Biochemist: The target is an integron-associated effector binding protein domain-containing protein from Eubacteriales, possibly just one domain: MMFVEKNSTEIIVIDREIKVVGLSLQKSGLPISFASLGKLWDIYGETYRGSVKNAETPVVEYAVCLNKTPDYIAGCGVTEIDKVEKDCLSFIIPLGKYIKDTFNAETFEQLTGEVRGKRNVKAWAKKNKVNINGQFTIEVYPREDFEKGNFQMYTLTPVKE

The starting nanobody, numbered sequentially along the chain, is: QVQLQESGGGSVQAGGSLTLSCAASGYTYNIFRMGWFRQAPGKENEGVAAISVTYGVTTYADSVKGRFTISRDNAKDTVYLRMNSLKPEDTAIYYCASQKFNPGSYSGYSYWGQGTQVTVSS

The predicted pose of the binder on its target:
């Protein structure tokens, strides 16, 4: 029996900018809803994955949830933002404090369900007296971990000082 | 967008060996794992073995550990299942499958081959 590390929540400091390029839900023409995200990631995977210029190695994929626009970007981390493809956008994850929620599962299916169904960062922040900056939320998917059979991802929620 | 073509199935006596092959073609950038599943008549589909695309991490069903070996030729996008010490209960249609990476949907293996019959006689 293999023991899977339990989910955890902690505050971290991001001390370098993280640059993301990916496919925009708004620019995709799909309905703006959670029901579109599977199709959005399919389009990203078939059209852009493996060909994003300056993609970081090892590959980390990101979902950027922009709450006020609104928009959703499905993409990867890049070393430099250069030419951005027609339906793609760039986003820079700023320096600062973040609530990091880490999720683990035995399968990718279980992981996605746990993130969507069990995450309650707002309740955690209230209990721990932490003020959330509600402008965006980030999902982080280190592809190397998934390739190694470690189905781990985490979310980053920015904190007000 | 990904096509999977199995080969290598057939009939063999108990204790014998077979090697199955699965060639992937099309837009394979989306794939992060490939595996083998089998279905015997009247039974549910079960996972047999899987291998990750980049690092070659393998997993096996308990019923085949020590007898079956999964491997991959990255240059050819081909996965192999070497089956040794075959038993009548290994008789099934064997399917190659691949899993795409999709954080936006709740999915397992997304692309499936047509299947190849393996028959093991006593």
């Amino acid at each position: 029996m293999m023991f899977v590390e339990k989910n955890s929540t902690e505050i971290i400091v991001i001390d370098r900018e993280i640059k993301v390029v990916g496919l925009s839900l708004q620019k995709s023409g799909l309905p703006i809803s959670f029901a579109s995200l599977g199709k959005l990631w399919d389009i990203y995977g078939e059209t852009y994955r493996g060909s994003v210029k300056n993609a970081e190695t090892p590959v980390v994929e990101y979902a950027v949830c922009l709450n006020k626009t609104p928009d959703y970007i499905a993409g990867c981390g890049v070393t430099e933002i250069d030419k951005v493809e027609k339906d793609c956008l760039s986003f820079i994850i700023p320096l600062g404090k973040y609530i990091k929620d880490t999720f683990n599962a035995e399968t990718f299916e279980q992981l996605t369900g746990e993130v969507r169904g069990k995450r309650n960062v707002k309740a955690w922040a209230k209990k721990n007296k932490v003020n959330i900056n509600g402008q965006f939320t980030i999902e982080v998917y280190p592809r190397e971990d998934f390739e190694k059979g470690n189905f781990q991802m985490y979310t980053l929620t920015p904190v007000k000082e | 967008q990904v096509q999977l073509q199995e080969s290598g199935g057939g009939s063999v006596q108990a204790g014998g060996s077979l090697t199955l092959s699965c060639a992937a073609s099309g837009y394979t950038y989306n794939i992060f794992r490939m595996g083998w599943f089998r279905q015997a008549p009247g039974k549910e589909n079960e996972g047999v073995a899987a291998i990750s695309v980049t690092y070659g991490v393998t997993t096996y069903a308990d019923s085949v550990k020590g007898r079956f070996t999964i491997s991959r030729d990255n240059a050819k996008d081909t996965v192999y299942l070497r089956m040794n010490s075959l038993k009548p209960e290994d008789t099934a249609i064997y399917y190659c499958a691949s899993q795409k990476f999709n954080p936006g949907s709740y999915s397992g293996y997304s692309y499936w081959g047509q299947g190849t019959q393996v028959t093991v006689s006593s």

Structural biologist: All structures and binding changes here are computed by a model, not measured.

Biochemist: Would I regret ordering the nanobody with F32V and V57P?

Structural biologist: Probably; predicted binding is far worse. Originally, F32 in CDR1 packs against target F146 and F151, and V57 in CDR2 against target K148. The variant cannot be placed reliably. Valine may underfill the aromatic patch, or proline may distort CDR2.

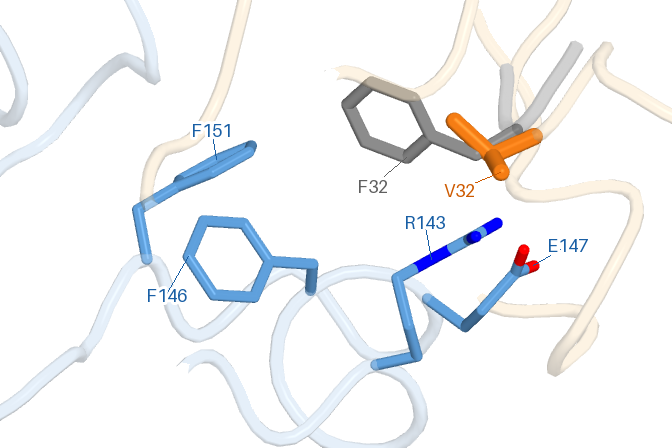
F32V overlaid on the earlier pose near target F146 and F151, with the old side chain gray, the new orange and target residues blue. The close-ups each come from a single predicted structure, whose polar contacts are dashed; only those that persist from model to model count as bonds in the text.

Biochemist: How would N30H with F32Q change the interaction?

Structural biologist: It is expected to weaken greatly, leaving the pose uncertain. In CDR1, the starting N30 touches target G45 and hydrogen-bonds to R49. Histidine may miss that bond, while polar glutamine seems a poor partner for the target's phenylalanines.

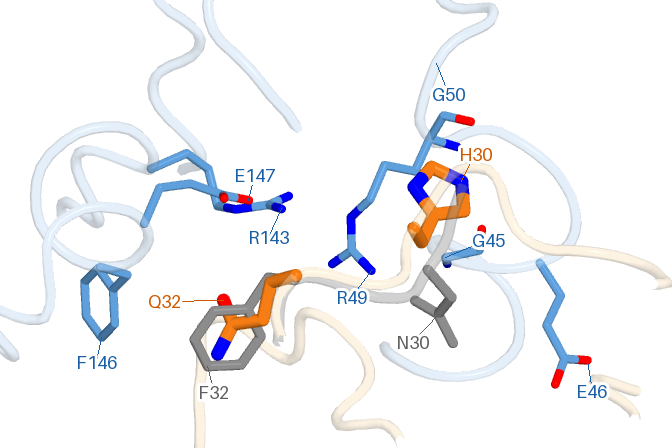
N30H and F32Q overlaid on the earlier pose near target G45, R49 and F146.

Biochemist: Suppose I introduce F32G and Y55R. What happens to binding?

Structural biologist: Predicted binding falls sharply, with no dependable pose. Y55 in CDR2 lies against target E144 and E147, so arginine looks reasonable by charge. But both of the binder's rings disappear together, and either loss could be responsible.

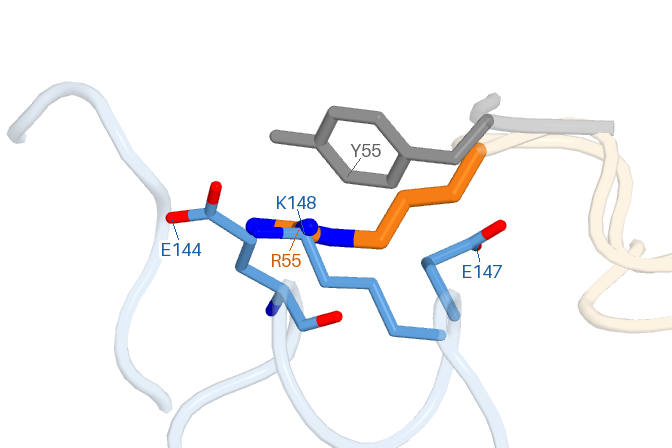
Y55R overlaid on the earlier pose near target E144, E147 and K148.

Biochemist: Would I regret Y29F with Y106D?

Structural biologist: Probably; modelled binding gets worse. In CDR1, position 29 loses its faint contact with target R49. In CDR3, Y106 rests on target T112, whereas aspartate only grazes T112 and E109, which may repel it. Despite gains elsewhere, the binder also loses backbone hydrogen bonds to target E109 and E147.

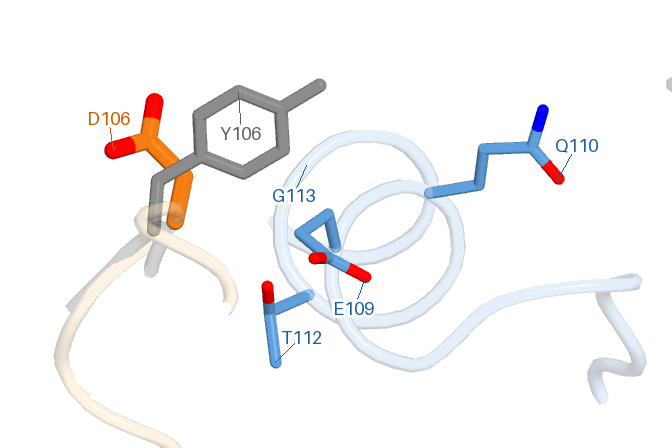
Y106D near target E109 and T112.

Biochemist: What would N102I and P103L do to the interaction?

Structural biologist: They are predicted to weaken it severely, and no convincing pose emerges. In CDR3, N102 hydrogen-bonds to target D42 and the G38 backbone, while P103 nestles against target W41 and Y141. Isoleucine's side chain cannot make those bonds, and losing proline may loosen the loop.

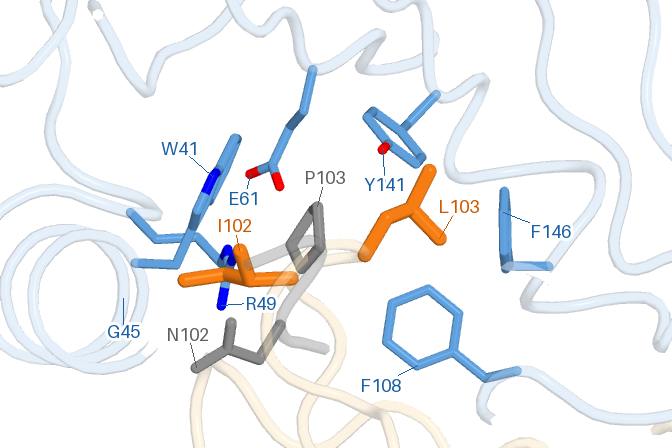
P103L and N102I overlaid on the earlier pose near target W41 and Y141.

Biochemist: Say I introduce N30P, F32Y and S107T. What happens?

Structural biologist: Computed binding drops steeply, with the placement unresolved. Proline removes the side chain that bonds to target R49, and tyrosine adds a hydroxyl to an aromatic contact. S107 in CDR3 only brushes target F108 and E109, so I suspect the CDR1 changes, though neither is isolated.

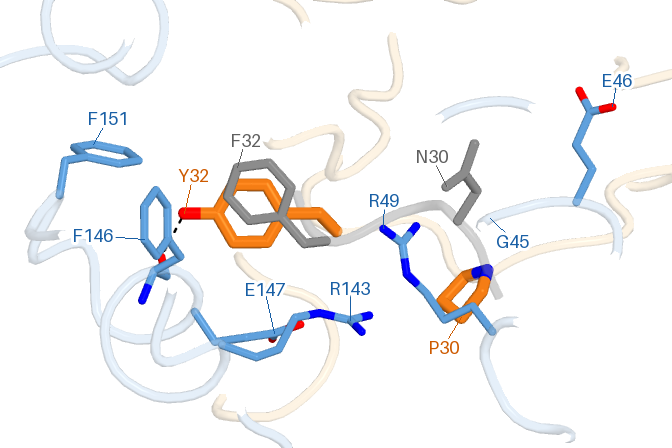
F32Y and N30P near target R49, F146 and F151.

Biochemist: Would I regret ordering S52L, S105N and G108R?

Structural biologist: No, predicted binding improves greatly, and this becomes the current lead. In CDR2, S52 hydrogen-bonds to the target's E147 backbone; leucine instead packs against F151, which the binder's F32 releases as it gains target F108. In CDR3, R108 trades glycine's backbone bond to target E109 for packing on G38 and a salt bridge with D42. Position 105 remains marginal, and binder N30 loses its hydrogen bond to target R49. The new hydrophobic contact and charge pair are plausible contributors, but I cannot separate them.

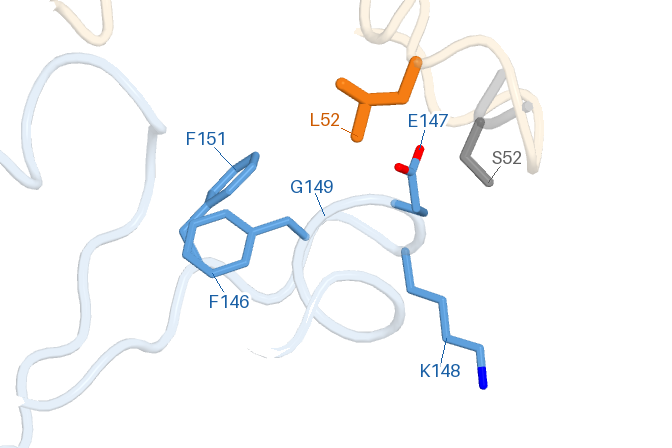
S52L near target E147 and F151.

Biochemist: How would Y55H and N105Y affect that lead?

Structural biologist: They are expected to weaken binding. Histidine keeps Y55's hydrogen bond to target E144 and its contacts with E147 and K148, but no longer packs against E144. Y105 merely skims target G38 and T112. Binder R33 and Y106 both lose target F108, which may outweigh the polar contacts regained elsewhere.

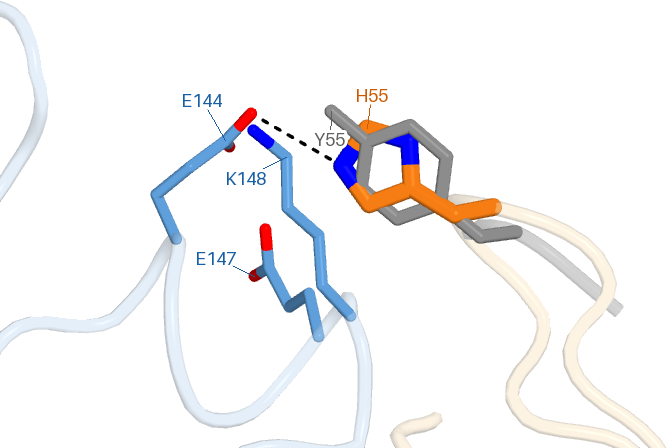
Y55H near target E144, E147 and K148.

Biochemist: If I introduce Y55F and P103F, what happens to binding?

Structural biologist: It decreases dramatically in the prediction, with no trustworthy pose. F55 lacks the hydroxyl for bonding to target E144, and F103 may be too bulky for proline's place beside target W41 and Y141.

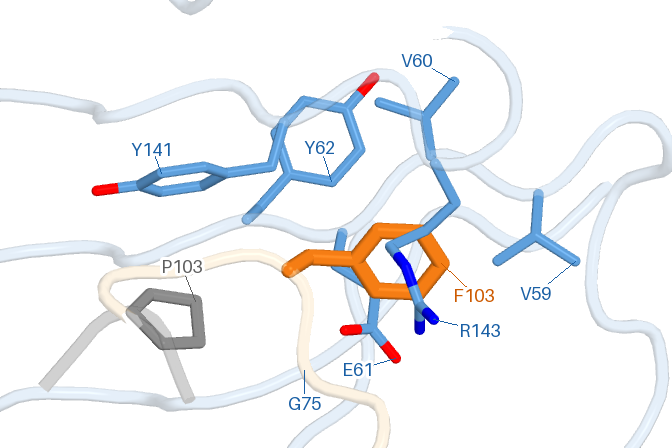
P103F overlaid on the earlier pose near target E61, Y141 and R143.

Biochemist: Would I regret T54V with N105P?

Structural biologist: No, modelled binding improves, and both join the current lead. In CDR2, valine gives up threonine's hydrogen bond to target E147 but keeps the packing. Where asparagine hardly reaches target G38, P105 settles against F34 and L37 on a target helix. Binder Y106 shifts from target F108, L111 and T112 to F34, and binder P103 gains a backbone bond to target R116. Proline may suit this nonpolar patch and steady the loop, though valine could contribute too.

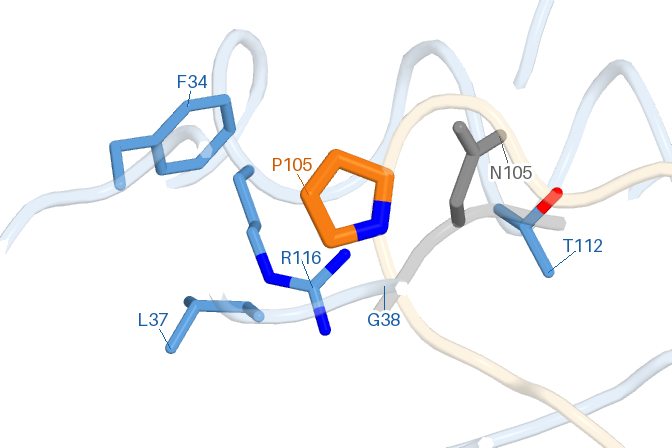
N105P near target F34, L37 and G38.

Biochemist: How would Y55F, P103T and Y111H change the interaction?

Structural biologist: The model has it weakening drastically, without a clear pose. In the current lead, Y55 hydrogen-bonds to target E144, and Y111 in CDR3 both packs against and bonds to target E46. These changes remove both tyrosine hydroxyls and the proline ring beside target W41; any could matter.

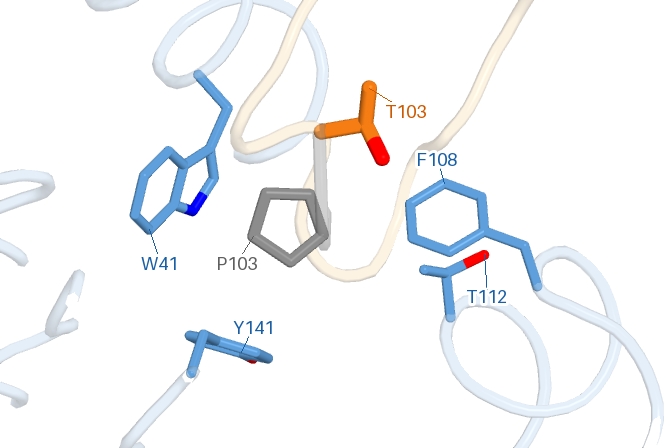
P103T overlaid on the earlier pose near target W41 and Y141.

Biochemist: Suppose I add N30W and V54Y. What happens?

Structural biologist: Predicted binding decreases sharply. W30 keeps asparagine's packing on target R49 and adds G50, while Y54 rests on target E147 as valine does. The contacts don't explain the loss.

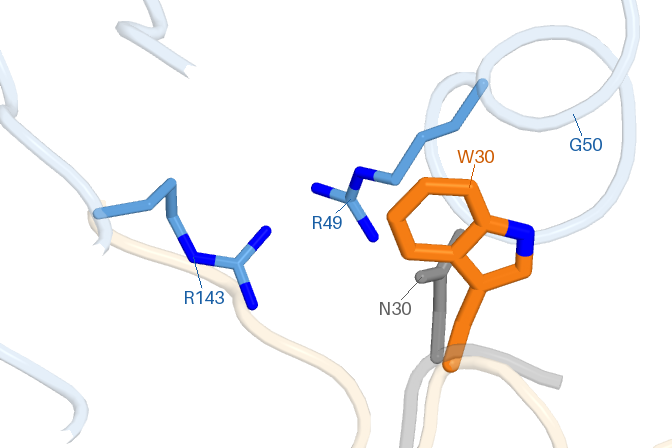
N30W near target R49 and G50.

Biochemist: Would I regret Y27N, L52F and P105I?

Structural biologist: Probably; computed binding is much worse. In CDR1, N27 turns a faint contact with target E46 into a hydrogen bond, and F52 extends from target F151 to E147 and G149. However, I105 touches target G38 instead of F34 and L37, and binder R33, K100 and N102 lose packing on target F108, E46 and W41, respectively. The added contacts apparently fail to compensate.

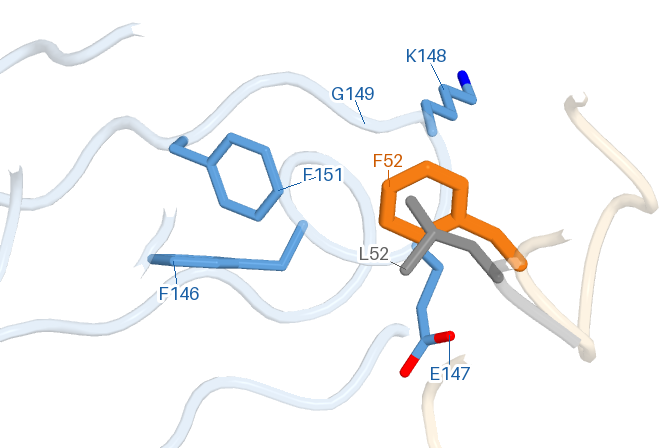
L52F near target E147, G149 and F151.

Biochemist: What would F101L with Y106R do to the interaction?

Structural biologist: It is predicted to weaken greatly, and the pose becomes doubtful. F101 in CDR3 sits among target F108, Y141, R143 and F146, its backbone bonding to R49. Leucine may fill that space poorly, while arginine puts a charge where Y106 meets target F34.

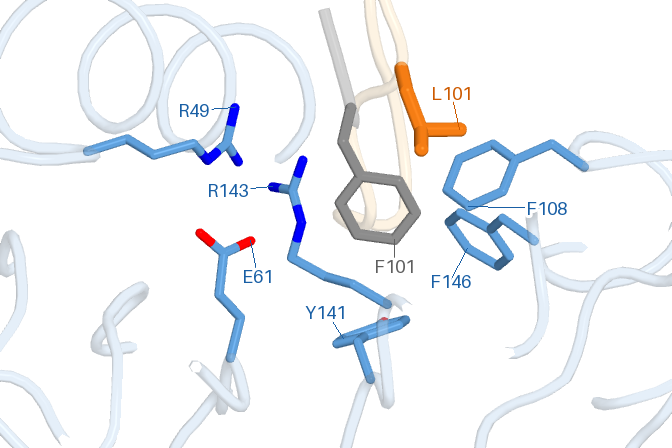
F101L near target F108, Y141, R143 and F146.

Biochemist: Say I introduce N30G, R33Y and L52F. What happens to binding?

Structural biologist: Expected binding falls steeply, with no reliable placement. R33 in CDR1 packs against target F108 and pairs with E109, a salt bridge tyrosine cannot form. Glycine removes the side chain touching target R49, and F52 may crowd the area around target F151.

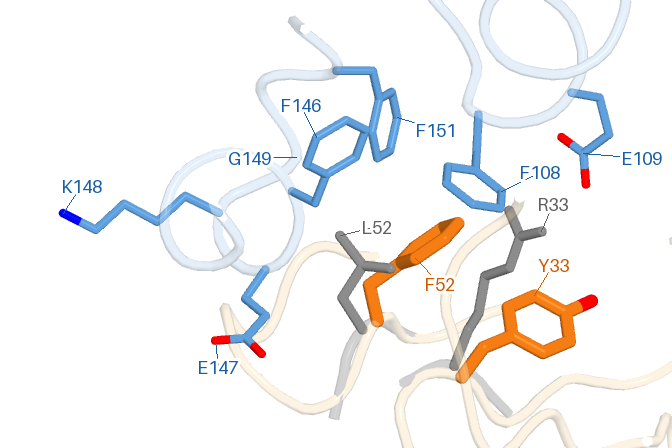
L52F and R33Y overlaid on the earlier pose near target F108, E109 and F151.

Biochemist: Would I regret ordering L52F with Y55G?

Structural biologist: Probably; predicted binding is far worse, and the pose is unsettled. Glycine removes the ring lying across target E144, E147 and K148. F52, replacing the leucine against target F151, again appears in a losing design, though never as the only change.

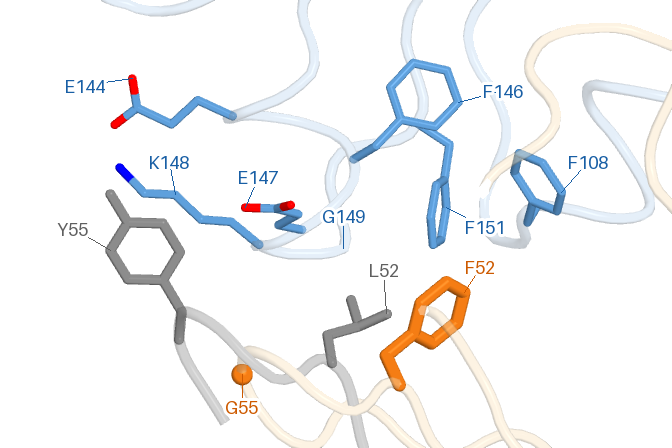
L52F and Y55G near target E144, E147, K148 and F151.

Biochemist: Which design comes out best overall?

Structural biologist: The one carrying S52L, T54V, S105P and G108R. It has a confidently modelled interface and far better predicted binding than the start: QVQLQESGGGSVQAGGSLTLSCAASGYTYNIFRMGWFRQAPGKENEGVAAILVVYGVTTYADSVKGRFTISRDNAKDTVYLRMNSLKPEDTAIYYCASQKFNPGPYSRYSYWGQGTQVTVSS

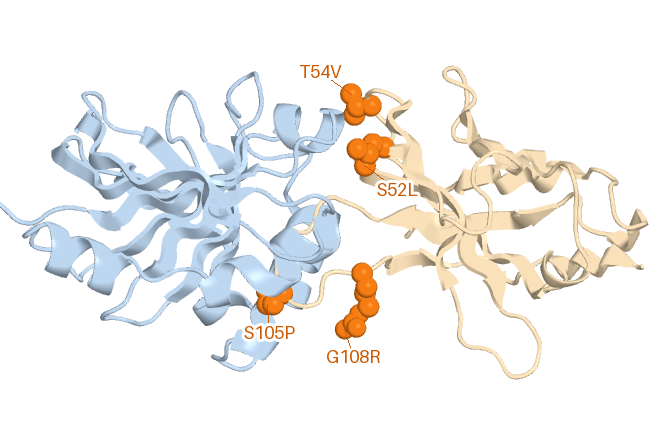
The final complex, with the target pale blue, the binder pale orange and side chains that differ from the start as orange spheres.

Biochemist: So what does this target want from a binder?

Structural biologist: The predictions favor aromatic binder residues F32 and F101 against target F108 and F146, leucine at 52 against F151, and prolines at 103 and 105 against W41/Y141 and F34/L37, respectively, with Y106 also on F34. Small V54 suffices beside target E147.

Around this packing, they favor polar partners for the target's acids: binder R33 for E109, Y55 for E144, N102 for D42, and K100 and Y111 for E46. Binder R108 is carried forward, but its salt bridge is not a steady feature of the final model.

They disfavor replacing binder F32, Y55, F101 or P103, enlarging positions 52 and 54 to aromatics, and putting a charge at 106. Every trial combines changes, so these preferences are inferences rather than isolated effects.